Mutating a nanobody against ribosomal protein uL6

The starting design was a 122-residue nanobody modelled against large ribosomal subunit protein uL6 from Karelsulcia muelleri, where it sat across a patch of loops and strands. All structures and binding changes described here were computed, and none was measured at the bench. Numbering is sequential along each chain and follows no antibody scheme.

Target: MSRIGNIPVLIPNNVFVKKQDNIIYINGPLGKLNQKIIGDINIIINNNNIIVKRKHNDKKNRALHGLYRMLIYNMIKGVYNGFKKKLELIGVGFRAKNNSNILDLNIGYSHNIIIKLPKSITLEVKMEKNKNTQIILKSYDKQLLGIVAAKIRSLRKPEPYKGKGIRYINEYVIKKTGKSAK

Starting design: EVQVVESGGGLVQPGGSLRLSCAASGFASGSKINYVGWYRQAPGNQHERVAIIFTDGDTYYPDSVKGRFTISRDNAKNTGYLQMNSLKSEDTAVYYCATGGKRGGVPAGTYWGQGTQVTVSS

In the binder's CDR1, Asn34 and Tyr35 rested on target Pro29. In CDR2, Ile52, Phe54 and Tyr60 together covered target Asn14, Phe16 and Asn27 through Pro29, while Asp56 and Asp58 formed salt bridges with target Lys32. Framework Tyr39 and Arg49 hydrogen-bonded to the target backbone at Asn13, with Arg49 also reaching that of target Val15. This design was the first baseline, meaning the best design so far, on which each variant was built.

Ile52Tyr/Phe54Glu/Asp58Ser changed three CDR2 residues. Ile52 had touched target Asn14, Phe54 had covered target Asn14, Phe16, Asn27, Gly28 and Pro29, and Asp58 had paired with target Lys32. The variant merited a look because it greatly impaired predicted binding. No reliable pose emerged. Putting a charge where a central aromatic ring had been was a plausible cause, although the mutations were not separated.

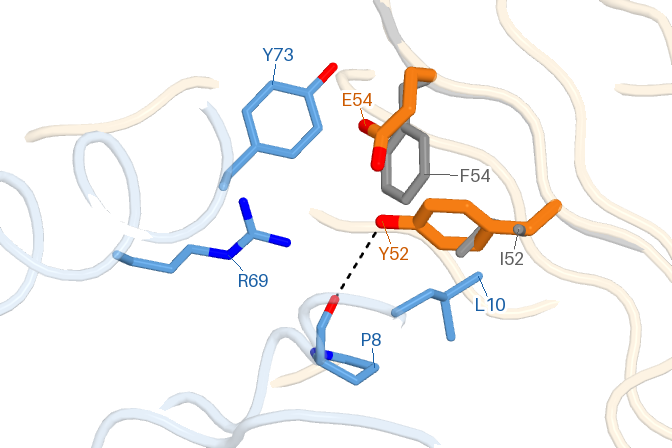
Phe54Glu and Ile52Tyr, with the old binder overlaid on the new pose, showing old side chains in gray, new ones in orange, and target Pro8, Leu10, Arg69 and Tyr73 in blue. In every panel, a dashed line is a polar contact in that particular model; a bond that most other predictions lack is treated as absent in the text.

Asn34Met/Thr110Ser replaced a CDR1 residue lying against target Pro29 and a CDR3 residue that grazed target Asn14. Predicted affinity roughly matched the baseline, which was kept. Both new residues made the old contacts. Binder Val106 gained target Lys138, while Phe54 lost target Asn14 and Phe16. Position 34 apparently had room for a longer, flexible side chain.

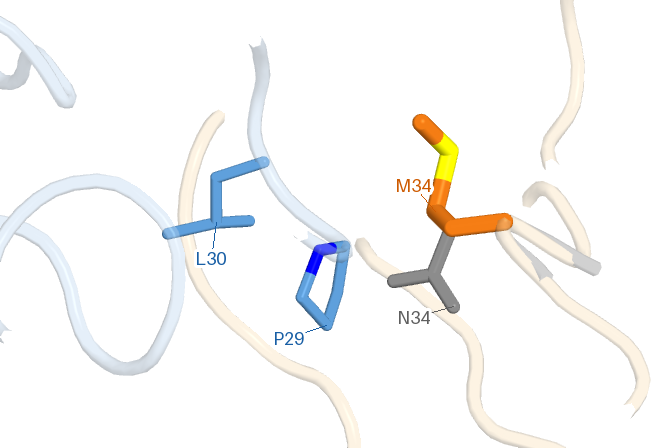
Asn34Met beside target Pro29 and Leu30.

Pro107Trp altered a CDR3 proline that lightly touched target Leu30 and Asn81. As long as it was included, the binder was predicted to fall far short of the baseline. The complex could not be placed with confidence. The indole may have been too bulky, or the loop may have needed proline's rigidity.

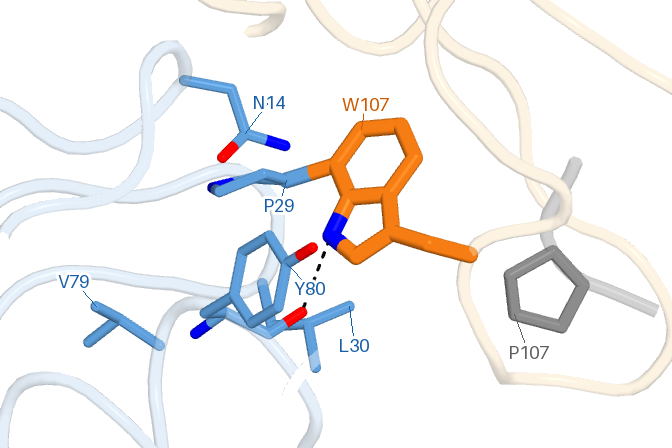
Pro107Trp, with the old binder overlaid on the new pose, near target Asn14, Pro29, Leu30, Val79 and Tyr80.

Asn34Ile/Tyr35His changed both CDR1 residues on target Pro29, of which Tyr35 had also packed against and hydrogen-bonded to target Asn14. With the pair installed, the nanobody was modelled as a far inferior binder. Its pose was uncertain. A smaller, more polar ring at 35 or a branched side chain at 34 could have spoiled the fit.

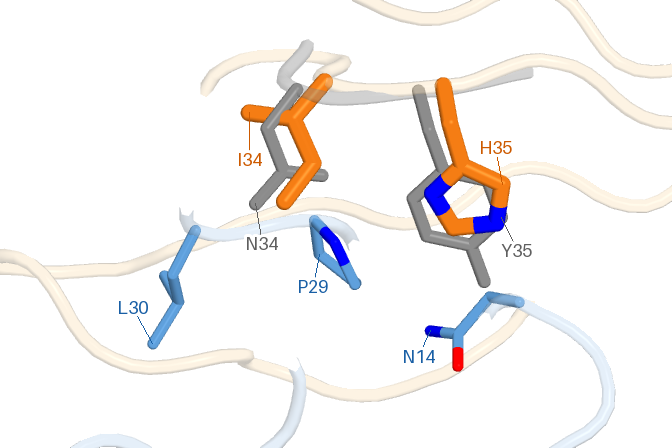
Tyr35His and Asn34Ile with target Asn14, Pro29 and Leu30.

Asp56Gly removed one of the two CDR2 carboxylates paired with target Lys32. It merited a look because it improved predicted binding, and it entered the baseline. Gly56 made no stable target contact, and binder Phe54 lost target Phe16, so the contacts did not explain the gain. Glycine may have eased the CDR2 turn, since it adopts backbone angles that strain other residues, while Asp58 remained to pair with the lysine.

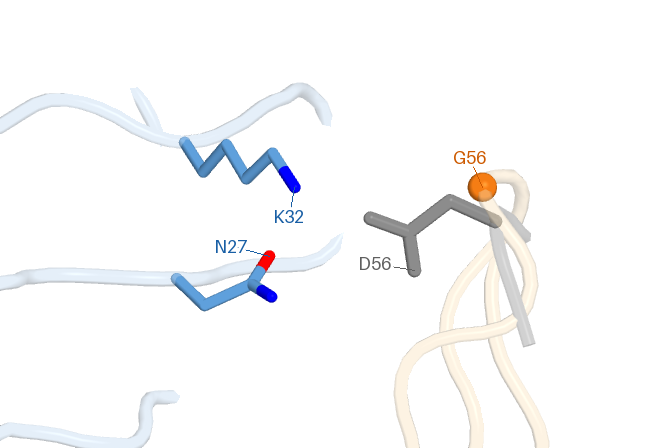
Asp56Gly near target Asn27 and Lys32.

Phe54Asn/Tyr60Phe changed two CDR2 aromatics. Phe54 had covered target Asn14 and Asn27 through Pro29, and Tyr60 had lain on target Phe16 and Asn27, hydrogen-bonding to the latter. Computed affinity decreased relative to the baseline. In a shifted pose, Asn54 hydrogen-bonded to target Asn27 and the Gly28 backbone and touched Pro29, while Phe60 met target Phe16, Lys18 and Asn27. Binder Asn34 and Ile52 lost their packing. The new polar contacts seemingly did not repay the loss of a ring and a hydroxyl.

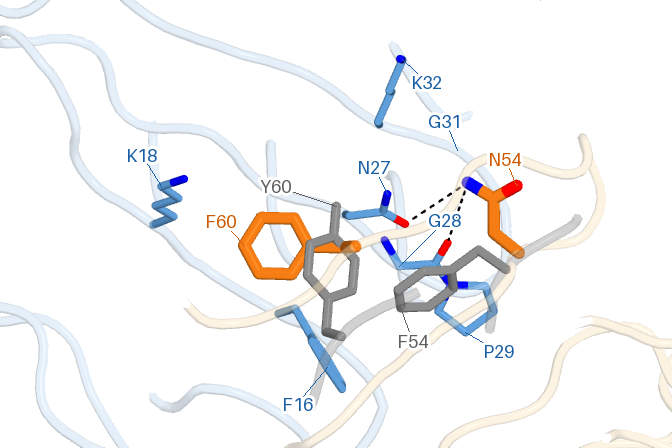
Phe54Asn and Tyr60Phe among target Phe16, Lys18, Asn27, Gly28 and Pro29.

Ala108Glu/Thr110Asp put two acids into CDR3, where Ala108 had brushed target Pro29 and Leu30 and Thr110 had no consistent contact. As long as both were present, the binder was expected to underperform the baseline by a wide margin. The pose moved, and Asp110 bonded to target Asn14, Lys176 and Lys179. Binder Phe54 lost target Asn14 and Pro29, and Tyr60 lost its hydrogen bond to target Asn27. The added charge may have favored a different placement at the expense of CDR2.

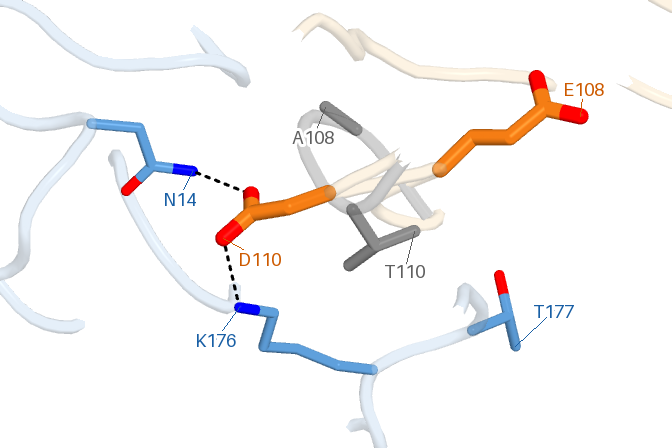
Thr110Asp and Ala108Glu, with the old binder overlaid on the new pose, near target Asn14, Lys176 and Thr177.

Asn34Ser/Gly105His shortened a side chain on target Pro29 and added one at a CDR3 position that had lacked a steady contact. With these installed, the nanobody was predicted to be a superior binder, and it became the baseline. Ser34 stayed on target Pro29. His105 packed against target Ser120, Ile121 and Tyr140, hydrogen-bonded to the target Lys119 backbone, and used its own backbone to bond to target Thr122. Binder Lys102 and Val106 also gained target Leu30 and Lys138, respectively. A ring able both to pack and to hydrogen-bond probably suited this partly polar patch, though Ser34 may have contributed.

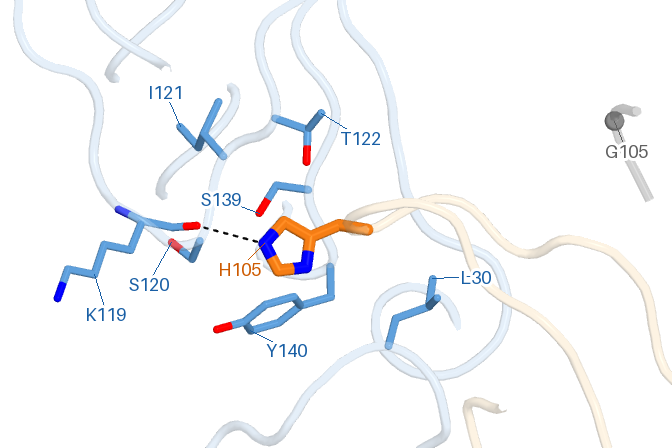
Gly105His, with the old binder overlaid on the new pose, beside target Lys119, Ser120, Ile121, Thr122 and Tyr140.

His105Gly/Thr110Asp took the histidine off target Lys119 through Thr122 and Tyr140, and replaced a threonine that skimmed target Asn14. Predicted affinity fell below the baseline. Gly105 only grazed target Leu30 and Thr122, Asp110 hydrogen-bonded to target Asn14, and binder Tyr39 and Phe54 each lost a packing contact. This fitted an anchoring role for His105, but Asp110 had now appeared in two setbacks and could have shared the blame.

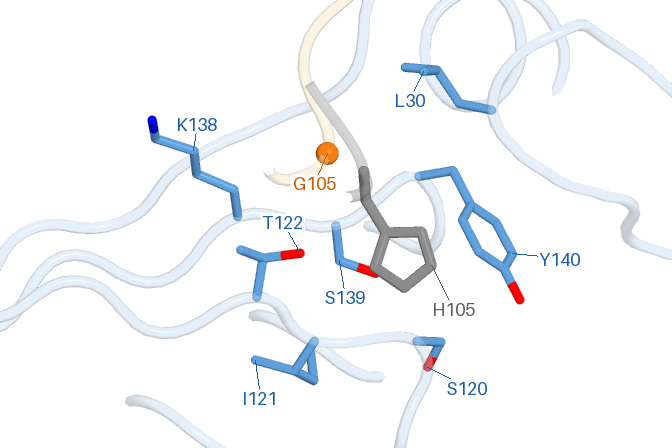
His105Gly with target Leu30, Ser120, Ile121, Thr122 and Tyr140.

Ser34Gly deleted the small CDR1 side chain resting on target Pro29. It was of interest because it slightly impaired modelled binding. Gly34 scarcely reached the proline, although binder Phe54 regained target Phe16. The cost probably came from lost packing or a looser loop.

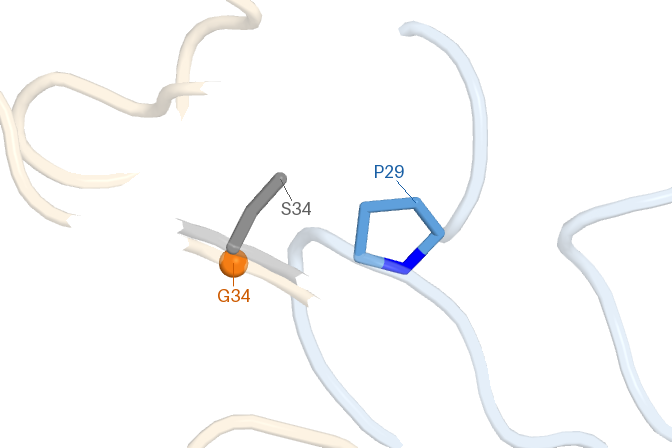
Ser34Gly next to target Pro29.

Lys102Glu reversed the charge of a CDR3 residue lying against target Leu30. As long as it was included, the binder was predicted to track the baseline closely, and the mutation was not kept. Glu102 still lay on the leucine. The hydrogen bond to target Thr122 passed from the binder's His105 backbone to that of Gly104, and Pro107 lost target Leu30. The aliphatic stem at 102 appeared to matter more than its charge.

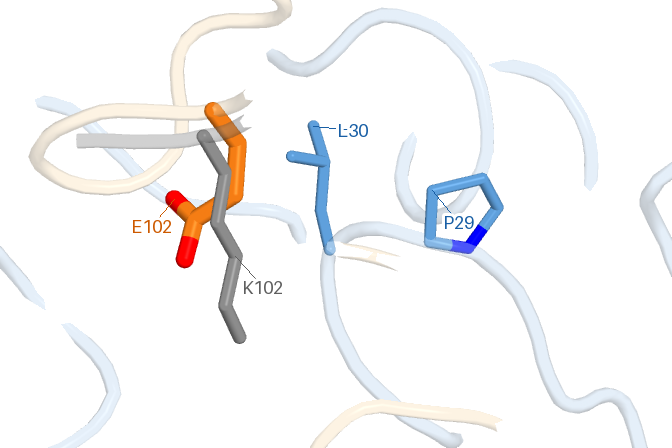
Lys102Glu beside target Pro29 and Leu30.

Ser34Trp exchanged the serine on target Pro29 for an indole. With it installed, the nanobody was computed to be a much poorer binder. No trustworthy pose was found. Since methionine had been tolerated here, rigid bulk was a likelier problem than length.

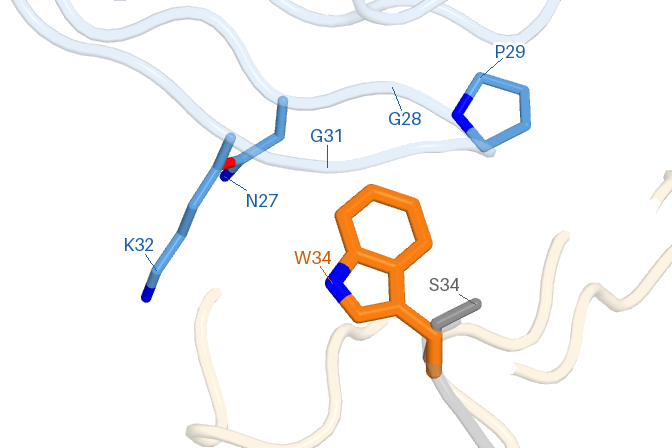
Ser34Trp, with the old binder overlaid on the new pose, near target Asn27, Gly28, Pro29, Gly31 and Lys32.

Lys102Trp put an aromatic ring in place of the lysine on target Leu30. Expected affinity decreased relative to the baseline. Trp102 found no lasting contact, and binder Arg103 took over the leucine. His105 lost its packing with target Ser120 and Tyr140 and its bond to target Thr122, suggesting that the loop had rearranged at the histidine's expense.

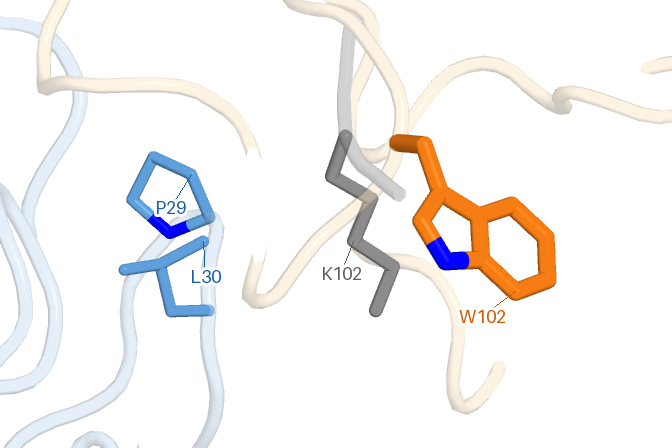
Lys102Trp beside target Pro29 and Leu30.

Lys102Arg/Arg103Lys/Val106Thr made three conservative CDR3 changes. Lys102 had touched target Leu30, Arg103 had no regular partner, and Val106 had leaned on target Lys138. As long as all three were included, the binder was predicted to outbind the baseline slightly, and they were carried forward. Arg102 kept the packing and hydrogen-bonded to the target backbone at Pro29 and Leu30. Lys103 remained free, and Thr106 only brushed target Leu30 and Lys138. Arginine's added bonds were a plausible source of the gain, but no variant isolated them.

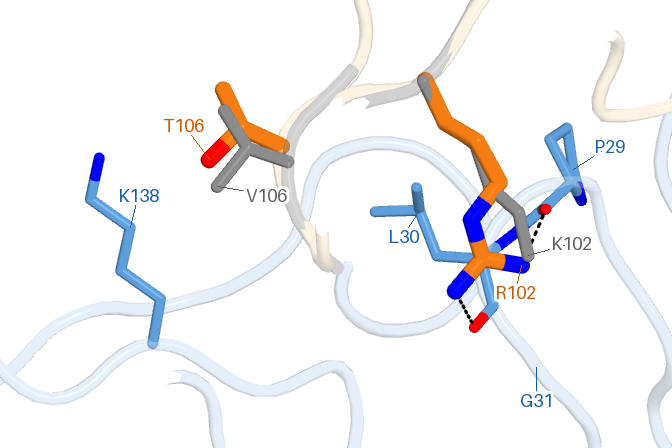
Lys102Arg and Val106Thr with target Pro29, Leu30, Gly31 and Lys138.

That variant was the best overall, differing from the start by Asn34Ser/Asp56Gly/Lys102Arg/Arg103Lys/Gly105His/Val106Thr. It was predicted to bind far better than the starting design, with a confidently modelled interface.

Final design: EVQVVESGGGLVQPGGSLRLSCAASGFASGSKISYVGWYRQAPGNQHERVAIIFTGGDTYYPDSVKGRFTISRDNAKNTGYLQMNSLKSEDTAVYYCATGGRKGHTPAGTYWGQGTQVTVSS

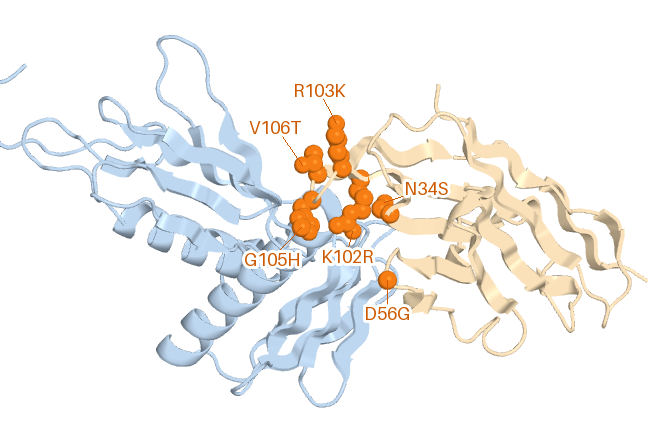
The whole final complex, with the target in pale blue, the binder in pale orange, and side chains that differ from the start as orange spheres.

Taken together, the predictions favored a binder that covered target Asn14, Phe16 and Asn27 through Pro29 with aromatic and aliphatic side chains, here Tyr35, Ile52, Phe54 and Tyr60. Around these, binder Asp58 paired with target Lys32, and Tyr39 and Arg49, which were never varied, held the target backbone. Position 34 suited a small or flexible side chain, and position 56 did better as glycine than as a second acid. In CDR3, the favored design placed histidine at 105 against target Ser120 through Thr122 and Tyr140, a long, flexible side chain at 102 on target Leu30, and proline at 107 against target Leu30 and Asn81. The predictions disfavored tryptophan at binder positions 34, 102 and 107 and, mildly, glycine at 34. They also disfavored polar replacements for Phe54 or Tyr35 and acids at 108 and 110, although those were tested only alongside other mutations.